The target is type III pantothenate kinase (CoaX) from Pseudoalteromonas translucida, which phosphorylates pantothenate in the first step of coenzyme A synthesis. The site of interest is a largely helical surface bordered by loops and strands.

Target sequence: MKLLIDVGNTSLKAKLWQNEQVQACDLNNLPWHAITHVIYACVGRSELLNAILAQAAFNSISCFEAKVTKTLGGLTCAYEHFNNLGIDRWLALIASFTLYPNKACIVVDAGTATTIDVLNCDGQHLGGWILPGLDLMTRSLTQNTQRVFDDENTPFTNQLGINTPNGLKNGALVATIGAINQAKPYLNDKNTQIIFAGGYGSLLQQQFKESIFDPMLVIKGLNYWYELDENSNKL

Starting antibody Fv: VH: EVQLVQSGAEVKKPGSSVKVSCKASGGTFSSYAISWVRQAPGQGLEWMGVIIPIFGTANYAQKFQGRVTITADESTSTAYMELSSLRSEDTAVYYCARDYYDRSGYYFDYWGQGTLVTVSS VL: NFMLTQPHSVSESPGKTVTISCTRSSGSIASNYVQWYQQRPGSAPTTVIYEDNQRPSGVPDRFSGSIDSSSNSASLTISGLKTEDEADYYCQSYDSSNHYVVFGGGTKLTVL

In silico complex, binder last:
């Protein structure tokens, strides 16, 4: 089985990969004797990641760090300076490309930031947008204005707001929906798949018919990155 | 500031065992590796093994496999080394050391004061 | 496993330069980083060089480390010798094939 590790700015996610499926794991009780590969992506420093890599070495387990490349298999990165693309965005594109072959994709990761990436049916990443995430949108106004306030119990909806918390929350959602809709003209409408990930991915998915929510998209991307990279090195 | 404070000197008979403690303070304990290194009188440094406390399993030098047990207690920030079936050649100063690991390599960045274990008949 | 071989002793006068060698018996010295430790009598070792040639904070720049792939060796060089440099010096490397820490035999530096 493989150990898949995604280190973000604030947290570390670890999952096992076996039988073509993502499985939960407990870092205090990892099955080191059954793990054959550690595949990871890292933004910044993590003492916990370093400990995992050390223990893998003690057990003679090979470790592989995912990197952005200009091309991988049939997938092509839009960025001229491809290393400037966030590794999490690249992994989400790899997963979308692998899971939805021959489909155009709009890939939305709704975390601390909301990222929107456009992938055509030929495997060409056309570029994308970075927006503040829904919480960051609301906090930016409550922290930087004196008359805007929030109610943590007020939901995000797509309705016009008739009080300040509704206006704030619903405005953030509507702006995000609007940005996603603006990605559609870059693609042929036929066979387009919208794919949501991240903490607010389920909420956004509910606003788009025939869209998919995959909370494990980036983690799956780590496995597919390794499989595609390994096949390239075998040639 | 990281400090490693070890238990006091011990006198032991051949065939017995000794357990030396190493209490860490002033830093993260669970995710840093702790090694045990010994030094016989007038001799060099000899690595015995290592543990990463959060994972709880140790890696031992081949020479000590089967005689040494290295453990850690995260709740007390303390590592332990137990050496069994003691012989006179096990007379040494035993050090704990914190291993600094990054993706590039290892080195010992902090050492305990050492614990003298004397094995005499 | 490989061994790290050091001279048993070296001596030199104050103000001069000394070099202590550390030769790896099998495999390349460049395969893993080499560390150097100083141990004064009755004291625990302290790090003077890590990652071949890096100095920890507080270690004087007259301490330097180097790697020579042609002789398969590492070297610790101490310039401007002071009487306080009189100590035992150990090199250390890591055997990544079995995850074993290897120390050199140690070198006694005498400053006359």
């Amino acid at each position: 089985m493989k150990l898949l590790i995604d280190v973000g700015n604030t947290s570390l996610k670890a999952k096992l990969w076996q039988n073509e499926q993502v499985q939960a794991c407990d870092l205090n009780n990892l099955p080191w004797h059954a793990i054959t590969h550690v595949i990871y992506a890292c933004v910044g420093r993590s003492e916990l990641l370093n400990a995992i890599l050390a223990q893998a070495a003690f057990n003679s387990i090979s470790c592989f760090e995912a990197k952005v490349t200009k091309t991988l298999g049939g997938l092509t990165c839009a960025y001229e300076h491809f290393n400037n693309l966030g590794i999490d965005r690249w992994l989400a594109l790899i997963a979308s490309f692998t899971l939805y072959p021959n489909k155009a994709c709009i890939v939305v990761d709704a975390g601390t930031a909301t990222t929107i990436d456009v992938l055509n049916c030929d495997g060409q990443h056309l570029g994308g947008w970075i927006l503040p995430g829904l919480d960051l949108m609301t906090r930016s106004l409550t922290q930087n204005t004196q008359r805007v306030f929030d109610d943590e119990n007020t939901p995000f909806t797509n309705q016009l707001g008739i009080n300040t918390p509704n206006g704030l929350k619903n405005g953030a959602l509507v702006a995000t929906i609007g940005a996603i809709n603006q990605a559609k003209p870059y693609l042929n409408d036929k066979n387009t798949q919208i794919i949501f990930a991240g903490g607010y991915g389920s909420l956004l998915q509910q606003q788009f018919k025939e869209s998919i929510f995959d909370p494990m998209l980036v983690i799956k991307g780590l496995n597919y990155w390794y499989e595609l990279d390994e096949n390239s090195n075998k040639l | 500031e990281v400090q490693l404070v070890q238990s006091g000197a011990e006198v032991k008979k051949p065939g017995s065992s000794v357990k030396v403690s190493c209490k860490a303070s002033g830093g993260t304990f669970s995710s840093y590796a702790i090694s045990w290194v010994r030094q016989a009188p007038g001799q060099g440094l000899e690595w015995m093994g290592v543990i990463i406390p959060i994972f709880g399993t140790a890696n031992y030098a081949q020479k000590f496999q089967g005689r040494v047990t290295i453990t850690a207690d995260e709740s007390t920030s303390t590592a332990y080394m137990e050496l069994s079936s003691l012989r006179s050649e096990d007379t040494a100063v035993y050090y704990c050391a914190r291993d600094y690991y990054d993706r590039s390599g290892y080195y010992f960045d902090y050492w305990g004061q050492g614990t003298l274990v004397t094995v005499s008949s | 496993n490989f061994m790290l071989t050091q001279p048993h002793s070296v001596s030199e006068s104050p103000g001069k330069t000394v070099t202590i060698s550390c030769t790896r018996s099998s495999g390349s010295i460049a395969s893993n980083y080499v560390q150097w430790y100083q141990q004064r009598p009755g004291s625990a070792p302290t790090t003077v060089i890590y990652e071949d040639n890096q100095r920890p904070s507080g270690v004087p720049d007259r301490f330097s480390g180097s790697i020579d792939s042609s002789s398969n060796s590492a070297s610790l060089t101490i310039s401007g010798l002071k009487t306080e440099d009189e100590a035992d010096y150990y090199c250390q490397s890591y055997d990544s094939s079995n995850h074993y820490v290897v120390f050199g035999g140690g070198t006694k530096l005498t400053v006359l």

Residues are numbered sequentially along each chain, without an antibody numbering scheme. All structures and binding effects here are computed predictions, not experimental findings. The starting design, our first running best, has no reliable placement on the target.

The first candidate carries heavy-chain p.Arg103Ser + p.Phe108Leu and light-chain p.His99Trp. The model says these replacements leave binding as poor as before. They alter both third hypervariable loops, CDR-H3 and CDR-L3, but neither design docks convincingly, so there are no contacts to interpret. We keep the start.

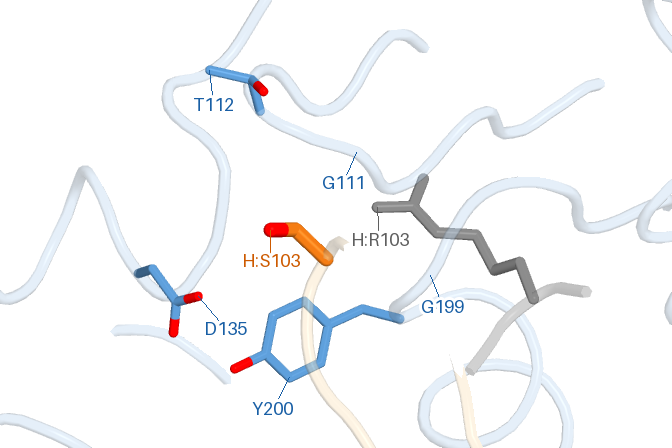
Heavy-chain p.Arg103Ser (old side chain gray, new orange) is shown with target Thr112, Asp135 and Tyr200 (blue), the old binder laid onto the new pose. Each close-up shows one of several predicted models, with close polar atoms joined by dashes; the discussion ignores those that don't recur across predictions.

Next comes heavy-chain p.Thr28Arg + light-chain p.His99Ile. For predicted binding, the pair is inconsequential. A positive charge in CDR-H1 and an aliphatic side chain in CDR-L3 still give no dependable complex, and the start remains the running best.

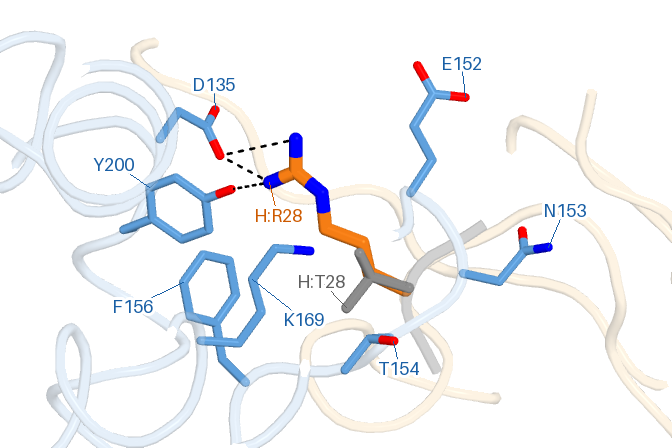
Heavy-chain p.Thr28Arg appears with target Asp135, Glu152 and Phe156, the old binder overlaid on the new pose.

Upon heavy-chain p.Arg103Phe + p.Ser104Arg, the complex is predicted to form more readily. The antibody now settles on the target, with Phe103 of CDR-H3 against target Leu53, a natural hydrophobic pairing. Heavy-chain Arg104 has no lasting partner, but the replacements arrive together and neither can claim the gain alone. Both enter the running best.

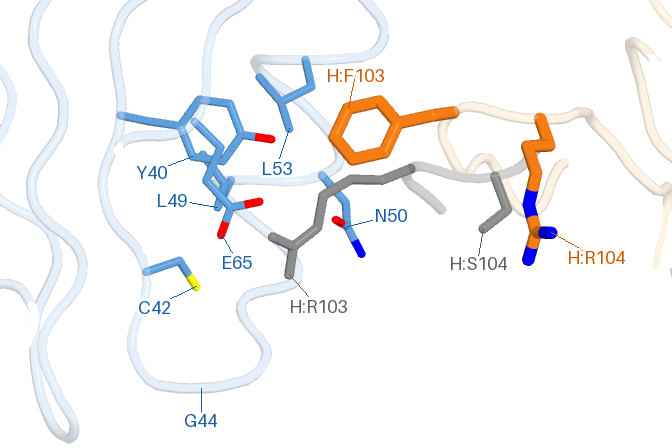
Heavy-chain p.Arg103Phe + p.Ser104Arg are drawn with target Tyr40, Asn50, Leu53 and Glu65.

Now consider heavy-chain p.Ile52Arg + p.Thr57Met in CDR-H2. The model says this candidate greatly weakens the interface. In the running best, heavy-chain Ile52 lies against target Ala54, Gln55 and Phe58, while heavy-chain Thr57 only grazes Gln55. Afterwards no credible pose remains. A long, charged arginine probably suits this largely nonpolar patch badly, although the methionine may contribute. Both are dropped.

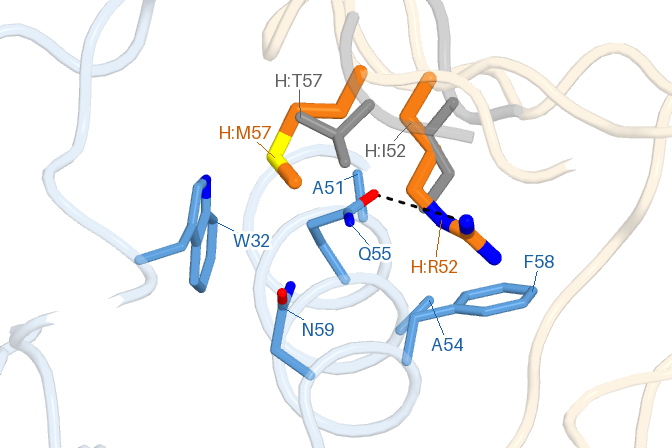
Heavy-chain p.Ile52Arg + p.Thr57Met are shown with target Ala54, Gln55 and Phe58.

For predicted binding, heavy-chain p.Tyr100Arg + p.Phe103Ser + p.Arg104Ser is very harmful. Beforehand, Tyr100 of CDR-H3 hydrogen-bonds to target Arg45, and Phe103 covers target Leu53. The candidate removes both rings and loses its defined placement. Repulsion between the new arginine and target Arg45 is one possible cause. The running best stands.

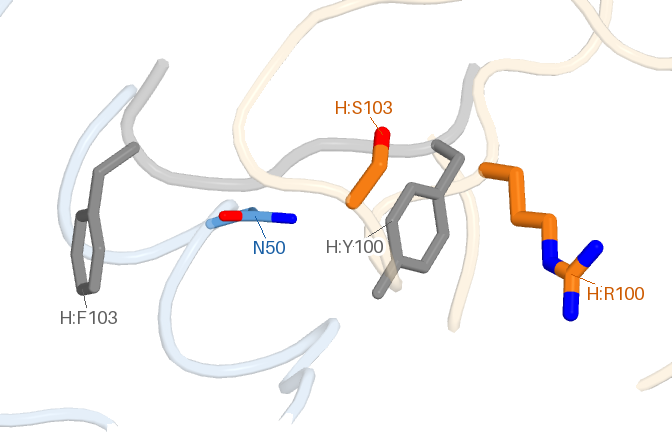
Heavy-chain p.Tyr100Arg + p.Phe103Ser appear with target Asn50, the old binder laid onto the new pose.

Upon heavy-chain p.Ile52Trp + p.Thr57Tyr, the modelled complex forms far less readily. The fit of heavy-chain Ile52 against the target helix disappears, along with any trustworthy pose. Tryptophan is hydrophobic too, so the likely lesson is that CDR-H2 has little room for these two bulky rings. Neither is kept.

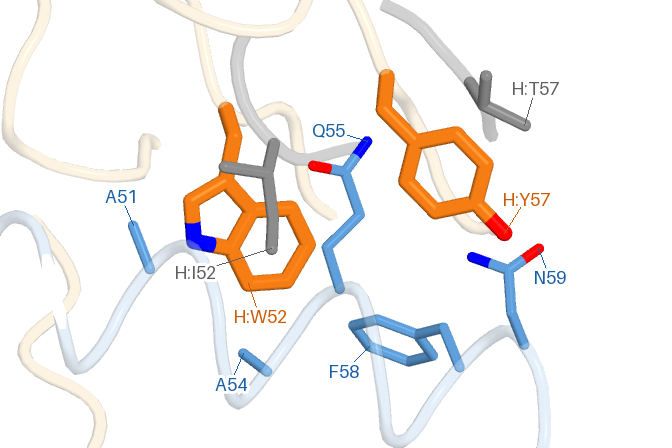
Heavy-chain p.Ile52Trp + p.Thr57Tyr are drawn with target Ala51, Ala54, Gln55 and Phe58.

The next candidate is heavy-chain p.Asp99Ser + p.Phe103Thr. The model says it greatly strengthens the interface, and it becomes the running best. Position 99 has no persistent contact before or after, and Thr103 gives up the packing against target Leu53. Elsewhere, the heavy-chain Ile54 backbone and heavy-chain Glu74 gain hydrogen bonds to target Asn28. Local contacts do not explain the gain; perhaps CDR-H3 changes shape and lets the antibody seat better.

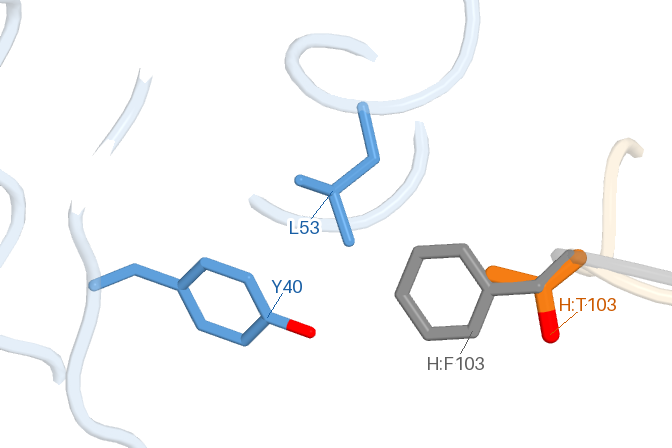
Heavy-chain p.Phe103Thr is shown with target Tyr40 and Leu53.

For binding, heavy-chain p.Ser99Asp + p.Thr103Trp + p.Arg104Ser is predicted to be very harmful. None of the outgoing residues holds the target steadily, yet the candidate no longer docks reliably and is discarded. The cause may be indirect, since CDR-H3 becomes more negative and acquires a large ring.

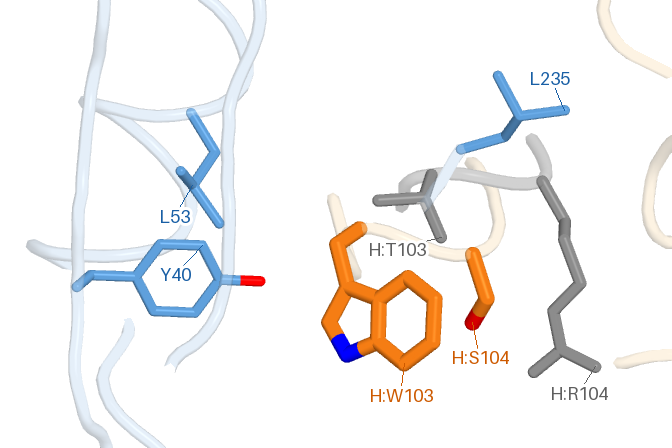
Heavy-chain p.Thr103Trp + p.Arg104Ser appear with target Tyr40, Leu53 and Leu235.

Upon heavy-chain p.Thr57Tyr + p.Asn59Phe and light-chain p.Tyr94Met, the complex is expected to form far less readily. Heavy-chain Tyr57 gains a hydrogen bond to target Asn59, and heavy-chain Phe59 reaches target Gln55 as well as Phe58. Heavy-chain Thr28 and Tyr100 also pick up target Glu47 and Asn50, respectively. However, light-chain position 94 loses its faint touch on target Phe58, and both hydrogen bonds to target Asn28 vanish. The larger side chains may shift the whole antibody, so new contacts need not mean a better design. The running best is unchanged.

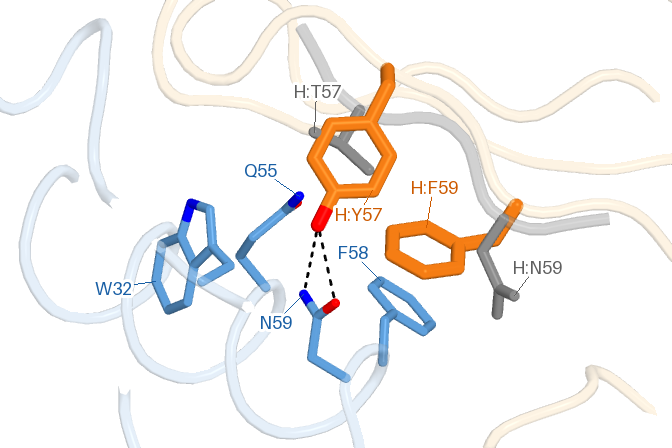
Heavy-chain p.Thr57Tyr + p.Asn59Phe are drawn with target Trp32, Gln55, Phe58 and Asn59.

Take heavy-chain p.Thr103Arg + p.Arg104Ser. The model says the interface stays about as strong, so the pair is not adopted. Unlike threonine, Arg103 reaches the target, making a hydrogen bond to its Tyr40 and a salt bridge with its Glu65. The cost of stripping water from these groups may offset the new bonds. Notice that this candidate differs from the start only by heavy-chain p.Asp99Ser, which isolates that replacement as a major predicted gain.

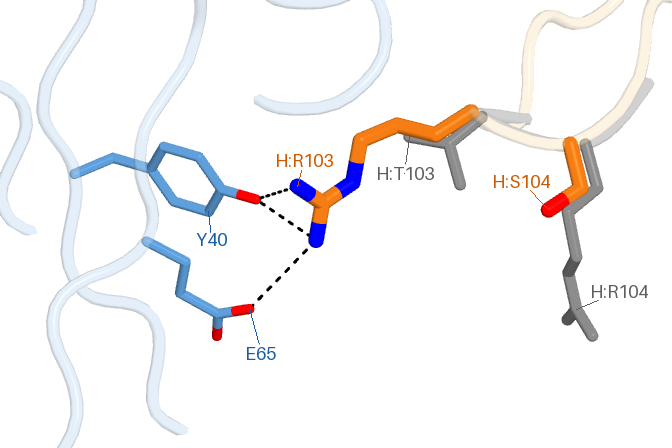
Heavy-chain p.Thr103Arg + p.Arg104Ser are shown with target Tyr40 and Glu65.

For predicted binding, heavy-chain p.Ala33Val + p.Tyr106Phe makes little difference. Val33 in CDR-H1 just brushes target Ala51 and Ala54, where alanine has no steady contact. Phe106 in CDR-H3 meets target Phe58 as tyrosine does, suggesting that the hydroxyl is dispensable. Nearby contacts are traded, with heavy-chain Ser31 replacing Tyr32 against target Glu47. The running best stays.

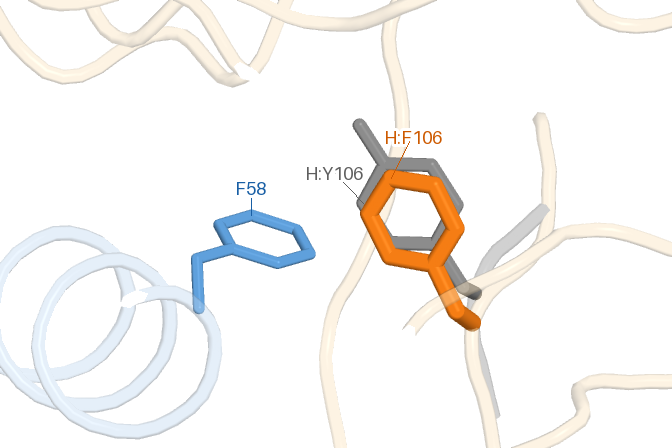
Heavy-chain p.Tyr106Phe appears with target Phe58.

Upon heavy-chain p.Thr103Ser + p.Arg104Ser, the computed complex forms far less readily, and the candidate is set aside. Its placement becomes uncertain although neither old residue has a stable target contact. Every well-placed design so far has arginine at heavy-chain 103 or 104, so positive charge here may matter, though the start shows that it is not sufficient.

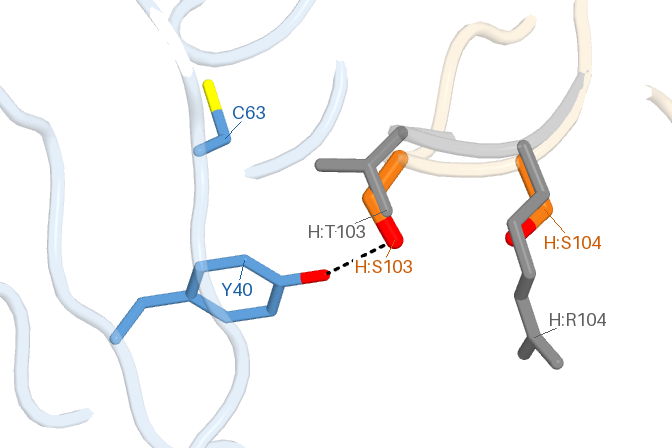
Heavy-chain p.Thr103Ser + p.Arg104Ser are drawn with target Tyr40 and Cys63, the old binder overlaid on the new pose.

Now take heavy-chain p.Ser30Arg + p.Ala33Val + p.Asp102Ser + p.Tyr106Phe. The model says the interface strengthens, and all four join the running best. Two previously unengaged CDR-H1 positions now participate: Arg30 hydrogen-bonds to target Asn28, and Val33 nestles against target Asn50, Ala51 and Ala54. In CDR-H3, Phe106 stays on target Phe58, while position 102 still lacks a partner. The heavy-chain Thr28 backbone takes over from Tyr32 in hydrogen-bonding to target Glu47, and the earlier bonds to target Asn28 are lost. Since the valine and phenylalanine changed little as a pair, the gain probably needs at least one of the other replacements.

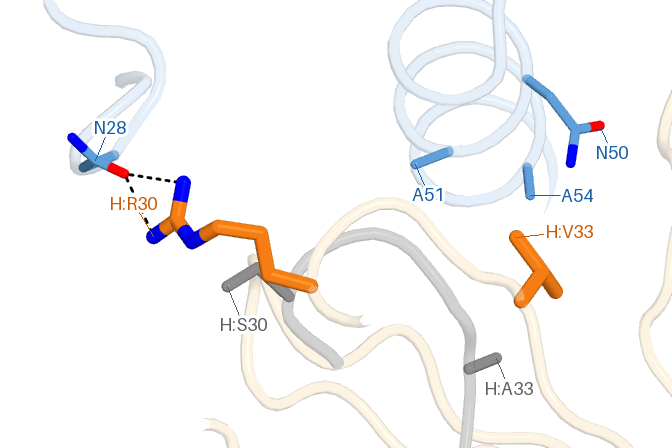
Heavy-chain p.Ser30Arg + p.Ala33Val are shown with target Asn28, Asn50, Ala51 and Ala54.

For predicted binding, heavy-chain p.Arg30Ser is essentially inconsequential. The short serine loses the hydrogen bond to target Asn28. Some CDR-H2 packing also goes, while heavy-chain Thr103 and light-chain His99 gain packing against target Cys63 and Ser60. The running best keeps Arg30, but it appears dispensable. This points to heavy-chain p.Asp102Ser as a contributor to the preceding gain, perhaps by removing negative charge.

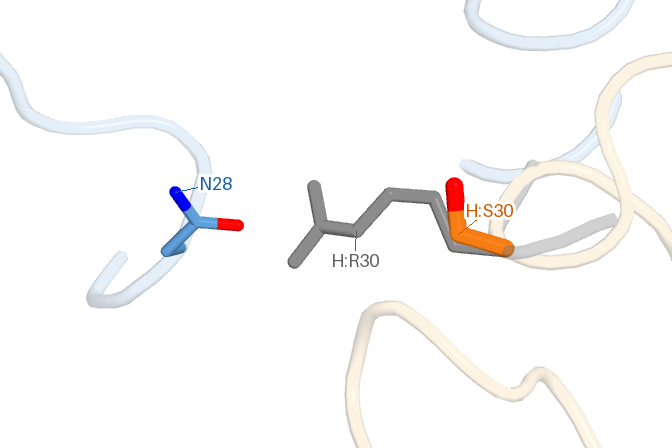
Heavy-chain p.Arg30Ser appears with target Asn28.

The overall best design carries heavy-chain p.Ser30Arg + p.Ala33Val + p.Asp99Ser + p.Asp102Ser + p.Arg103Thr + p.Ser104Arg + p.Tyr106Phe. It is predicted to bind far better than the start, with moderate confidence in the interface.

Final sequence: VH: EVQLVQSGAEVKKPGSSVKVSCKASGGTFRSYVISWVRQAPGQGLEWMGVIIPIFGTANYAQKFQGRVTITADESTSTAYMELSSLRSEDTAVYYCARSYYSTRGFYFDYWGQGTLVTVSS VL: NFMLTQPHSVSESPGKTVTISCTRSSGSIASNYVQWYQQRPGSAPTTVIYEDNQRPSGVPDRFSGSIDSSSNSASLTISGLKTEDEADYYCQSYDSSNHYVVFGGGTKLTVL

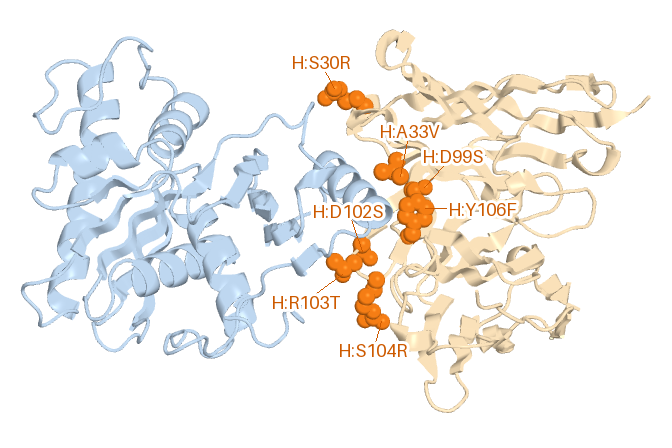
The whole final complex is shown with the target pale blue, the binder pale orange and side chains that differ from the start as orange spheres.

The predictions favor a binder that covers the target helix from Glu47 to Phe58 with mostly nonpolar side chains. Heavy-chain Val33 and Ile52 supply compact aliphatic groups over target Ala51 and Ala54, flanked by the rings of heavy-chain Phe55 and Tyr101. Heavy-chain Val50, Asn59 and Phe106 and light-chain His99 surround target Phe58. Polar contacts complete the interface: heavy-chain Arg98 and Asp109 form salt bridges with target Glu47 and Arg45, respectively, heavy-chain Tyr100 rests on target Arg45 and Asn50, and the backbone at heavy-chain 99 and 101 hydrogen-bonds to that asparagine.

Within CDR-H3, the predictions favor serine over aspartate at 99, probably also at 102, and an arginine at 103 or 104. They disfavor combinations that remove this arginine, put charge or bulk at heavy-chain 52, or enlarge heavy-chain 57 and 59.